Substitutions in a nanobody designed against a DNA repair methyltransferase

The target is the methylated-DNA--protein-cysteine methyltransferase of Undibacterium luofuense. Every complex described here is a computed model, and every outcome is a prediction rather than a measurement.

Target sequence: MQKFFSEFSTPVGVLTLVATERALGGVFFERHAHFQGMAKMQRADDLPVFGMLREQLTEYFAGKRSSFSVPLDLSAGTVFQQQVWRLLAEIPYGKTLSYAGLAEKLANPKAVRAVGAANGRNPFSILLPCHRVIASDGRLTGYAGGLENKAFLLKFEASNQQLFAE

Starting nanobody, a VHH of 118 residues: QVQLVEYGGGSVQAGGYLRLSCVASGSTSSIIQMGWYRQAPGKERELVASIVGPDFIYYADSVKGRFTISRDNAKNTVYLQMNSLKPEDTAVYYCAAISLGDTPRRYWGQGTQVTVSS

A model of the two together, with the target as the first chain:
Amino acid sequence: MQKFFSEFSTPVGVLTLVATERALGGVFFERHAHFQGMAKMQRADDLPVFGMLREQLTEYFAGKRSSFSVPLDLSAGTVFQQQVWRLLAEIPYGKTLSYAGLAEKLANPKAVRAVGAANGRNPFSILLPCHRVIASDGRLTGYAGGLENKAFLLKFEASNQQLFAE
Amino acid sequence: QVQLVEYGGGSVQAGGYLRLSCVASGSTSSIIQMGWYRQAPGKERELVASIVGPDFIYYADSVKGRFTISRDNAKNTVYLQMNSLKPEDTAVYYCAAISLGDTPRRYWGQGTQVTVSS
């Protein structure tokens, strides 16, 4: 399956966008843990899914969008990772959930470390909001894109939360 | 504590132009976003244009190609150049800013009236 990439400059730096023809395969920060680069990928700036993603990211950073509808291909993840990643999408904009809270939502409260590891392997930065998962005491303990970017996203969403409140 | 003051509103005929400015004062070092909203009578306030950081810009579809947002970093001022104005652009225009200081929050100006007559 041919993989494609593009780049998008944002307030959190240049993001690398990865997709197949069917769906998005990832959104990665400029410095991103576990991302091995674009080897064997073809640059395709005009791919329709990248255009959709750029539009939605532009709306997100404008404070106009709170969730994403770009098709995602989760198949690179293990069954457990995919379960964790799908639950991330349920964390509301401007809200947070603890790692223990996420493990409880999986009906597996003993798996807190494994949930944290799966959260850290989320390839869909911003779109699946792993930045909204924090320690029970409120500390930011890790983020594949770096704690500066995590703090920015959390503060940005908090400042806009009343625009999307339900 | 940020104060926003809008300037440049007024009345013009359709097809005309106006340039709005918004000056931020107070604790401005933590401002990461400035932008323009508008509210017509009986309607909800809508985002017109915004700029995050130095050059990440959004425009509403209704103003693309006609309006240009820009900023002067040294003066903490954001501008809205409004060209090819239409009666539908008639509204109170509000400046907004997001500050990511100790308490992240959004600030609003008092608004400036723009009236476009046919």

Residues are numbered sequentially along each chain, without an antibody numbering scheme.

The starting design spans two patches of the target. At the first, Phe56 of the binder's CDR2 lies against target Phe8, Ser9, Thr10 and Pro11, where a strand runs into a loop, and against Thr58 and Phe61 on a helix. Binder Val52 also meets Pro11, while Tyr58 covers target Thr58, Ala62 and Lys64. Framework Leu47 touches Ala62 too, and Gln33 of CDR1 hydrogen bonds to that alanine's backbone.

The second patch is a helical stretch near the target's C terminus. Binder Ile32 and Ile98 rest on target Phe156, Leu100 meets target Phe152 and Lys155, and Pro104 leans on the same lysine. Arg106 of CDR3 hydrogen bonds to target Asn160. Each mutant is made from the running best, initially this design, and compared with it.

1. Changing arginine 106 to threonine makes predicted binding much weaker. The arginine reaches from CDR3 to target Asn160, whereas the mutant cannot be placed reliably on the target. Threonine has a hydroxyl that can form hydrogen bonds, but it sits close to the backbone and probably cannot span the same gap. The starting design remains the running best.

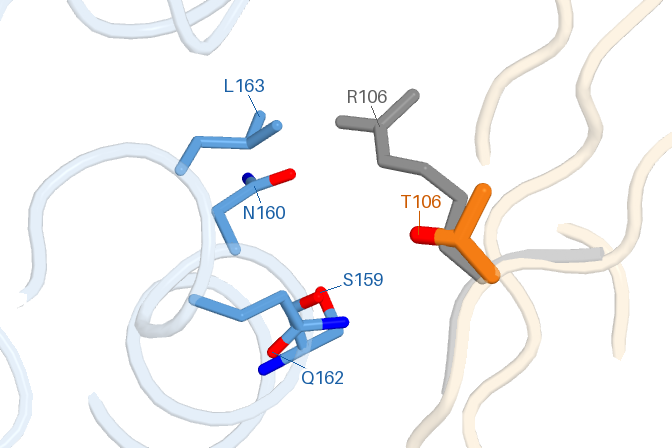
Arginine 106 (gray) to threonine (orange), laid onto the earlier design's pose, with target Ser159, Asn160, Gln162 and Leu163 in blue. Only one of the repeated predictions is pictured each time, with dashes for its possible hydrogen bonds; the text counts only contacts that most of the models share.

2. This mutant combines glutamine 33 to tryptophan with phenylalanine 56 to valine, and the result is a large predicted loss. The original residues supply the hydrogen bond to target Ala62 and the broad contact around target Phe8, Pro11 and Phe61. With both replaced, the model finds no dependable binding position. Valine may cover too little surface, or tryptophan may crowd its site, but the two effects cannot be separated.

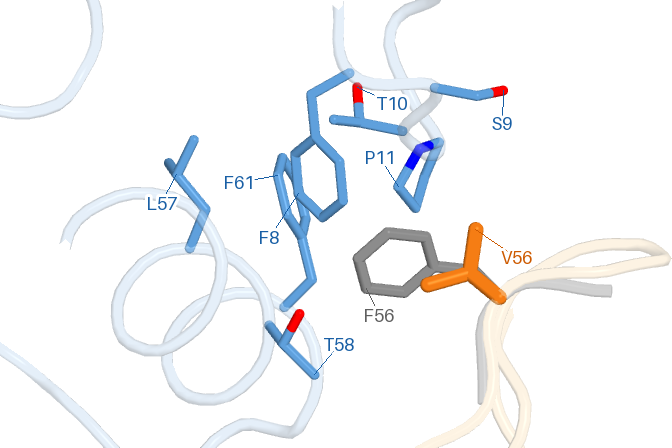
Phenylalanine 56 to valine, laid onto the earlier design's pose, near target Phe8, Pro11, Thr58 and Phe61.

3. With leucine 100 to glutamate and arginine 106 to serine, the modelled interaction gets much weaker. The leucine lies against target Phe152 and Lys155 and the arginine bonds to Asn160, while the mutant's placement is too uncertain to assign contacts. Glutamate could in principle pair with the lysine, but it also brings a charge next to an aromatic ring. Either substitution could be responsible.

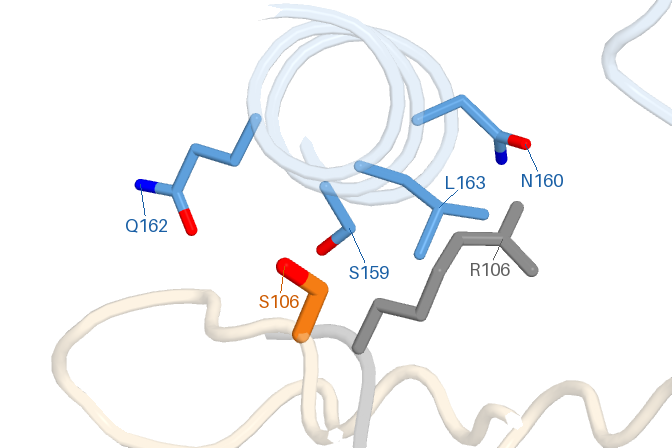
Arginine 106 to serine, with target Ser159, Asn160, Gln162 and Leu163.

4. A large predicted loss follows from changing arginine 106 to valine. The arginine's hydrogen bond to target Asn160 has no possible counterpart in this short, nonpolar side chain, and the complex becomes poorly defined. Valine is shaped much like threonine, so the pair suggests that a small branched residue suits this position badly, with or without a hydroxyl.

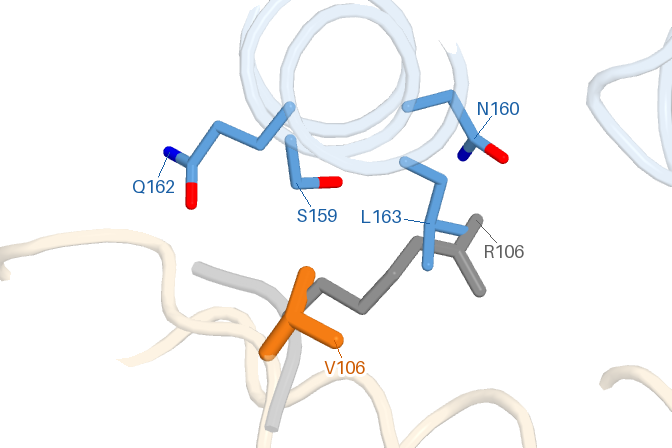
Arginine 106 to valine, beside target Ser159, Asn160, Gln162 and Leu163.

5. The substitution of arginine 106 to glutamine leaves predicted binding far weaker. Glutamine does engage the target, hydrogen bonding to Gln162 and lying against both that residue and Leu163, but the bond to Asn160 is gone. New contacts further along the target chain apparently do not compensate, so the partner of a hydrogen bond may matter as much as its presence.

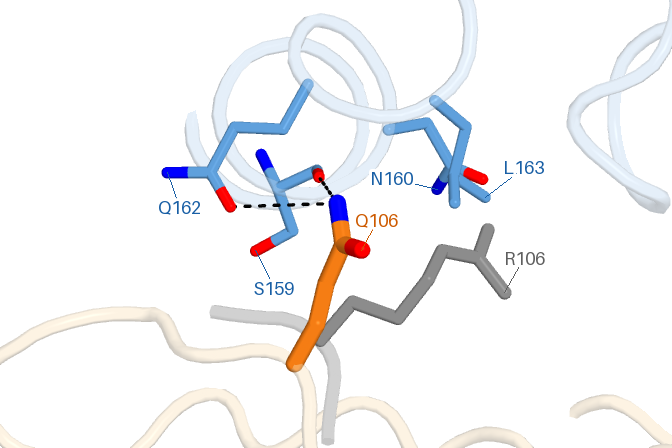
Arginine 106 to glutamine, with target Asn160, Gln162 and Leu163.

6. Glutamine 33 to tyrosine, together with aspartate 55 to serine, gives a predicted gain. Tyr33 keeps the hydrogen bond to the backbone of target Ala62 and also rests against that residue. Position 55, in CDR2, has no lasting target contact before or after. Elsewhere, binder Ile98 picks up target Ser159, and binder Ile32 leaves target Phe156. A ring that adds surface while preserving a polar bond is a plausible cause, although this mutant does not isolate it. Both substitutions enter the running best.

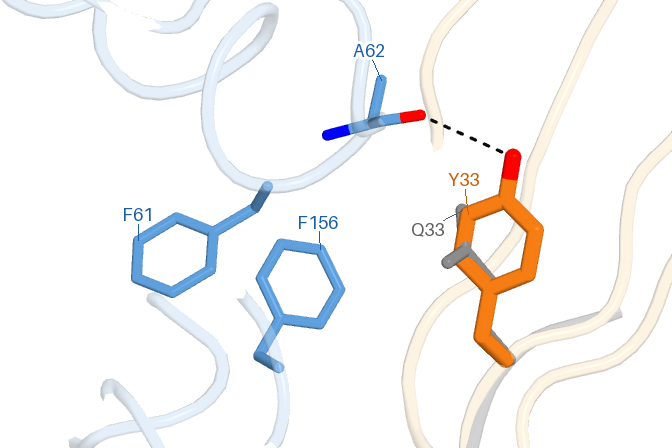
Glutamine 33 to tyrosine, with target Phe61, Ala62 and Phe156.

7. On changing proline 54 to alanine, the modelled interaction gets stronger. Neither residue holds a contact with the target, so the contacts do not explain the result. Proline restricts the backbone, and alanine might let CDR2 settle more comfortably around nearby Phe56, but that is conjecture. Ala54 is carried forward.

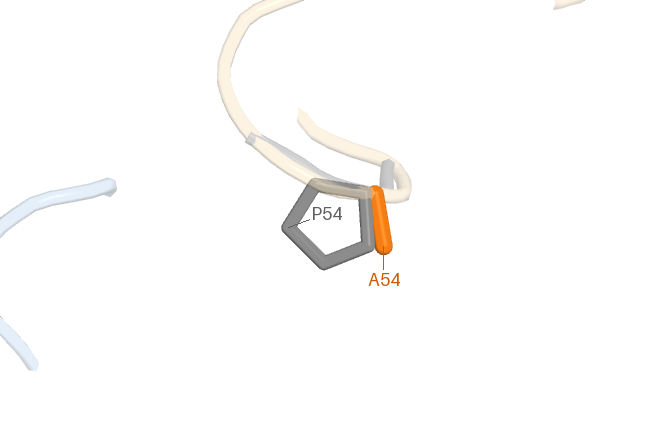
Proline 54 to alanine, with no target residue close enough to be drawn.

8. Pairing proline 104 to valine with arginine 106 to valine makes predicted binding much weaker. In the running best these CDR3 residues meet target Lys155 and Asn160 respectively, and without them no trustworthy arrangement emerges. Val106 alone causes a large predicted loss in the starting design, so this mutant says little about position 104 itself. Neither substitution is kept.

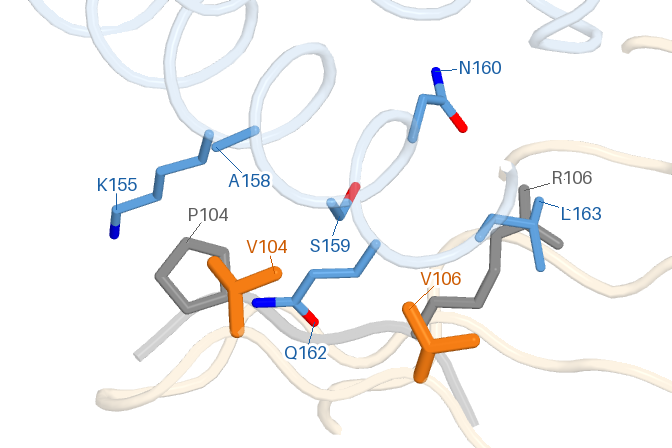
Proline 104 to valine and arginine 106 to valine, with target Lys155, Ala158, Ser159 and Asn160.

9. After glycine 101 to serine, predicted binding is about the same. Both residues only graze target Lys155, and the added hydroxyl finds no steady partner. There seems to be room for a small side chain here but no benefit from this one, and the running best keeps Gly101.

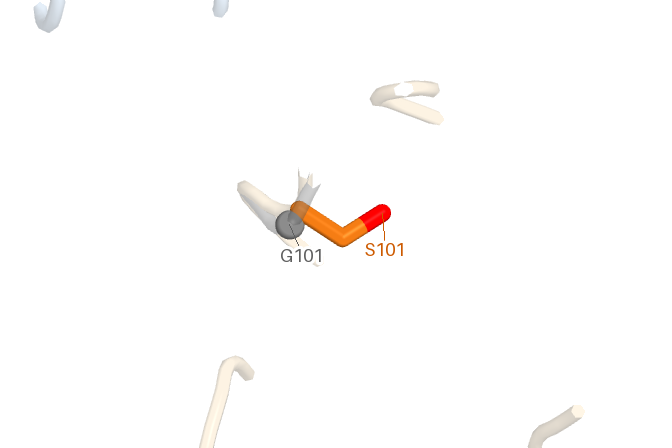
Glycine 101 to serine, with no target residue near enough to be shown.

10. Isoleucine 32 to lysine brings a predicted gain. In the running best this CDR1 isoleucine touches target Phe152, whereas the lysine has no persistent target contact. Meanwhile, binder Leu100 gains a backbone hydrogen bond to target Lys155. The benefit may therefore be indirect: a charged side chain that favors solvent could let CDR3 sit differently against the helix. Lys32 joins the running best.

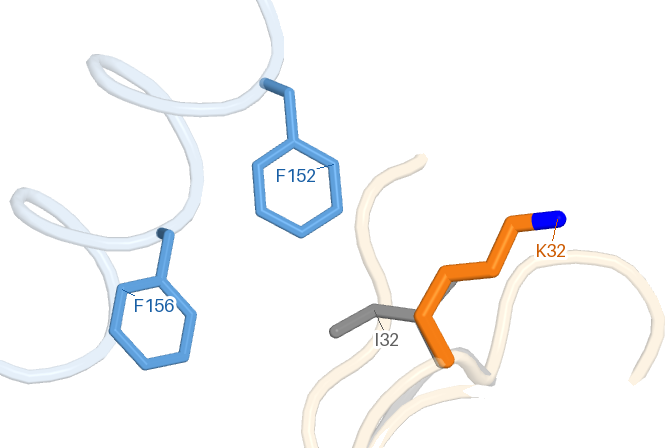
Isoleucine 32 to lysine, with target Phe152 and Phe156.

11. When phenylalanine 56 to leucine accompanies aspartate 102 to glutamate, the modelled interaction gets far weaker. Leu56 still reaches target Phe8, Pro11, Thr58 and Phe61, but loses Ser9 and Thr10. Either acid at position 102 merely brushes target Lys155. Binder Tyr58 gains contact with target Glu59, and the backbone bond from Leu100 to target Lys155 disappears. Leucine's smaller footprint is a likely cause, though Glu102 may contribute, and both are dropped.

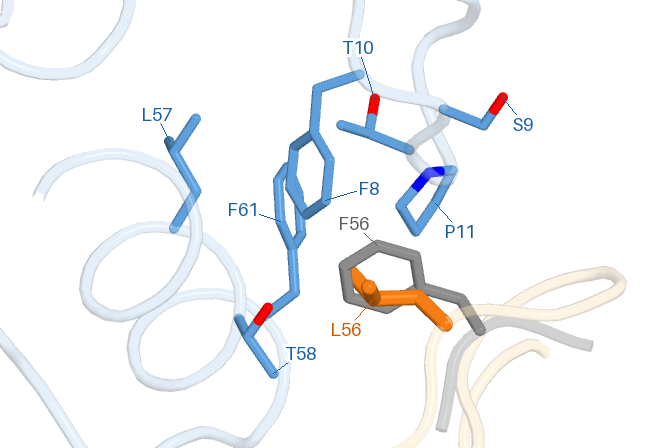
Phenylalanine 56 to leucine, with target Phe8, Ser9, Thr10, Pro11, Thr58 and Phe61.

12. For tyrosine 33 to threonine plus arginine 106 to serine, predicted binding is weaker. Thr33 gives up target Ala62 and only skims Phe156. Ser106 trades target Asn160 for hydrogen bonds to the backbones of Ser159 and Leu163, and rests against the latter. Binder Lys32 now meets target Phe152, and binder Tyr37 meets target Leu163 and Phe164. However, Ile98 loses target Phe156, and Leu100 loses its backbone bond to target Lys155. This suggests a shifted interface whose new contacts do not make up for the old, and the running best stands.

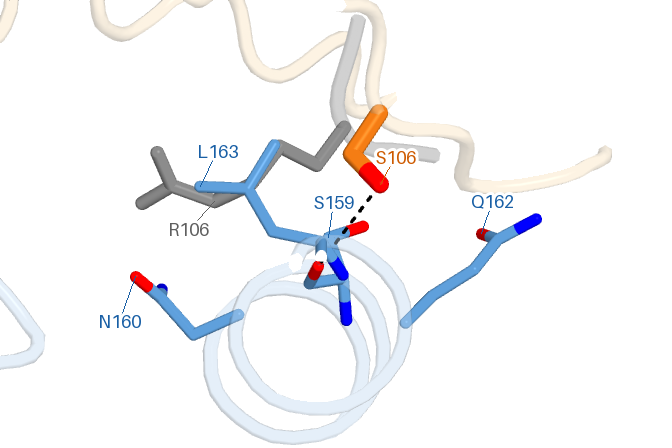
Arginine 106 to serine, alongside target Ser159, Asn160, Gln162 and Leu163.

13. Changing leucine 100 to phenylalanine leaves the modelled interaction essentially unchanged. The ring keeps contact with target Phe152 and Lys155 and extends to Phe156, but the backbone hydrogen bonds from binder positions 100 and 101 to Lys155 are lost. Extra nonpolar contact and poorer backbone placement may roughly cancel. Leu100 stays.

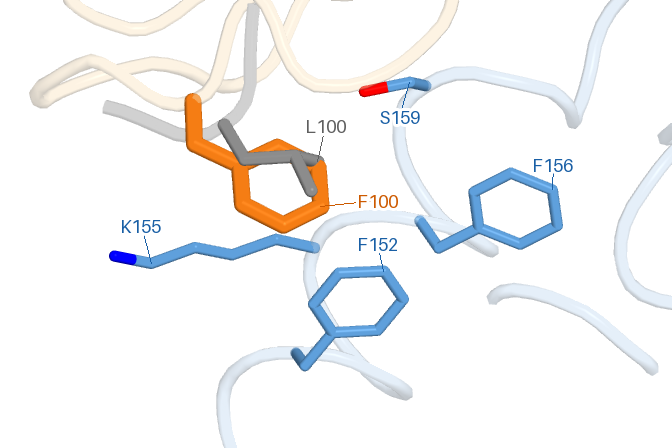
Leucine 100 to phenylalanine, with target Phe152, Lys155, Phe156 and Ser159.

14. Phenylalanine 56 to lysine produces a large predicted loss. The phenylalanine bridges the target's strand, loop and helix, while the lysine mutant has no well-defined position on the target. A flexible, charged chain is probably a poor match for the nonpolar surface of target Phe8, Pro11 and Phe61. The running best retains Phe56.

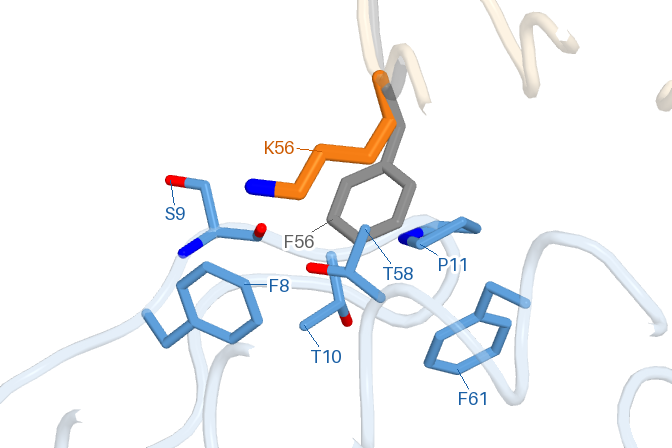
Phenylalanine 56 to lysine, laid onto the earlier design's pose, near target Phe8, Pro11, Thr58 and Phe61.

15. With serine 99 to valine, predicted binding is weaker. The serine makes only glancing contact with target Ser159, and the valine makes none that lasts. Next door, binder Leu100 loses its backbone hydrogen bond to target Lys155. A branched side chain may alter the local shape of CDR3, which would explain a cost at a position with so little direct contact. Ser99 is kept.

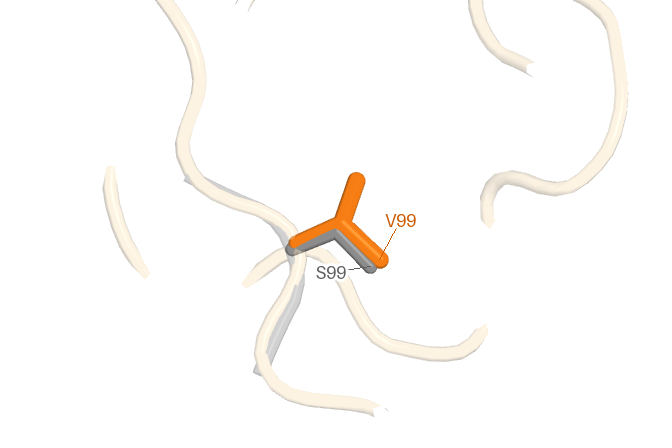
Serine 99 to valine, with no target residue close enough to appear.

16. Tyrosine 33 to leucine weakens the modelled interaction. Leucine still touches target Ala62 and also meets Phe156, but its side chain cannot hydrogen bond to the Ala62 backbone. The backbone bond between binder Leu100 and target Lys155 goes as well. Nonpolar contact alone appears insufficient at this position, and Tyr33 remains.

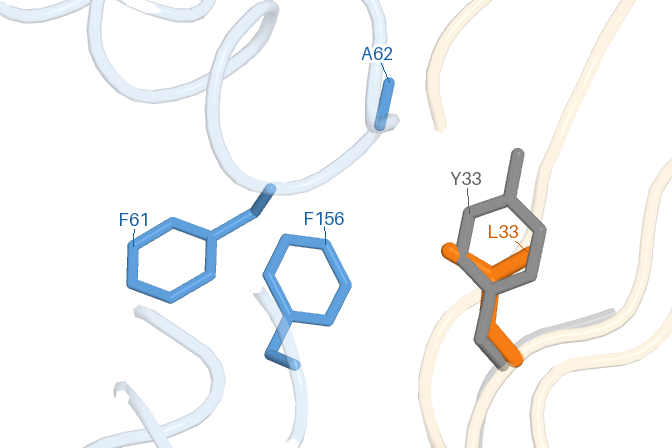
Tyrosine 33 to leucine, with target Phe61, Ala62 and Phe156.

17. The mutant carrying tyrosine 33 to histidine shows a large predicted loss. His33 rests on target Phe156 and loses both the hydrogen bond and the close contact with Ala62. Binder Tyr58 gains target Glu59, while Leu100 again loses its backbone bond to target Lys155. Although histidine is aromatic and polar, it is shorter than tyrosine and probably cannot put a donor in the same place. The running best is unchanged.

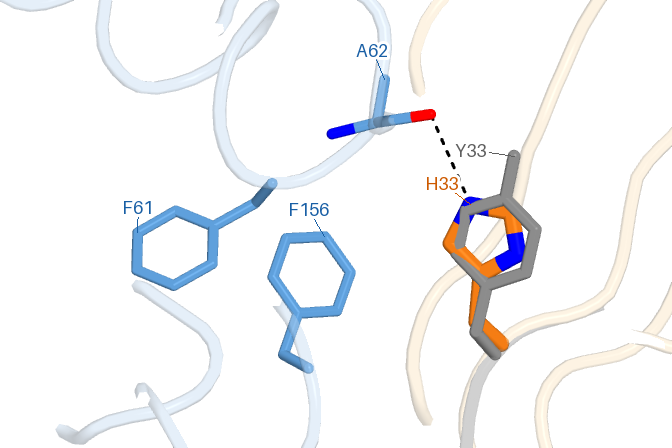
Tyrosine 33 to histidine, beside target Phe61, Ala62 and Phe156.

The best design overall is mutant 10, which carries isoleucine 32 to lysine, glutamine 33 to tyrosine, proline 54 to alanine and aspartate 55 to serine. Its predicted binding is much stronger than that of the starting design, and its interface is modelled with confidence.

Final sequence: QVQLVEYGGGSVQAGGYLRLSCVASGSTSSIKYMGWYRQAPGKERELVASIVGASFIYYADSVKGRFTISRDNAKNTVYLQMNSLKPEDTAVYYCAAISLGDTPRRYWGQGTQVTVSS

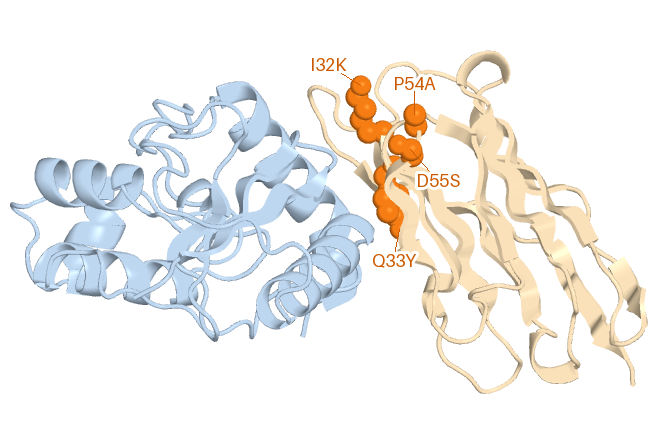
The whole final complex, with the target in pale blue, the binder in pale orange and the side chains that differ from the start as orange spheres.

At the first patch, the predictions favor a broad aromatic side chain at binder position 56, covering target Phe8 through Pro11 along with Thr58 and Phe61. Lysine there gives a large predicted loss, as do the double mutants containing valine or leucine. At position 33 they favor tyrosine, the only residue tried that is seen both to rest on target Ala62 and to bond to its backbone. Binder Leu47, Val52 and Tyr58 complete this patch, with Tyr58 hydrogen bonding to target Lys64, although none of them is varied here.

At the second patch, the predictions favor the long, polar Arg106 reaching target Asn160, since every mutant that replaces it fares worse. Binder Ile98 and Leu100 supply nonpolar surface for target Phe156 and Phe152, and phenylalanine at position 100 does about as well as leucine. CDR3 also makes backbone hydrogen bonds, from Leu100 and Gly101 to target Lys155 and from Arg105 to target Ser159.

Beside the interface, the models prefer lysine at 32, alanine at 54 and serine over valine at 99, possibly through effects on loop shape. They argue against shortening residue 106, shrinking or charging residue 56, and giving up the hydrogen bond from residue 33, even where new contacts appear in exchange.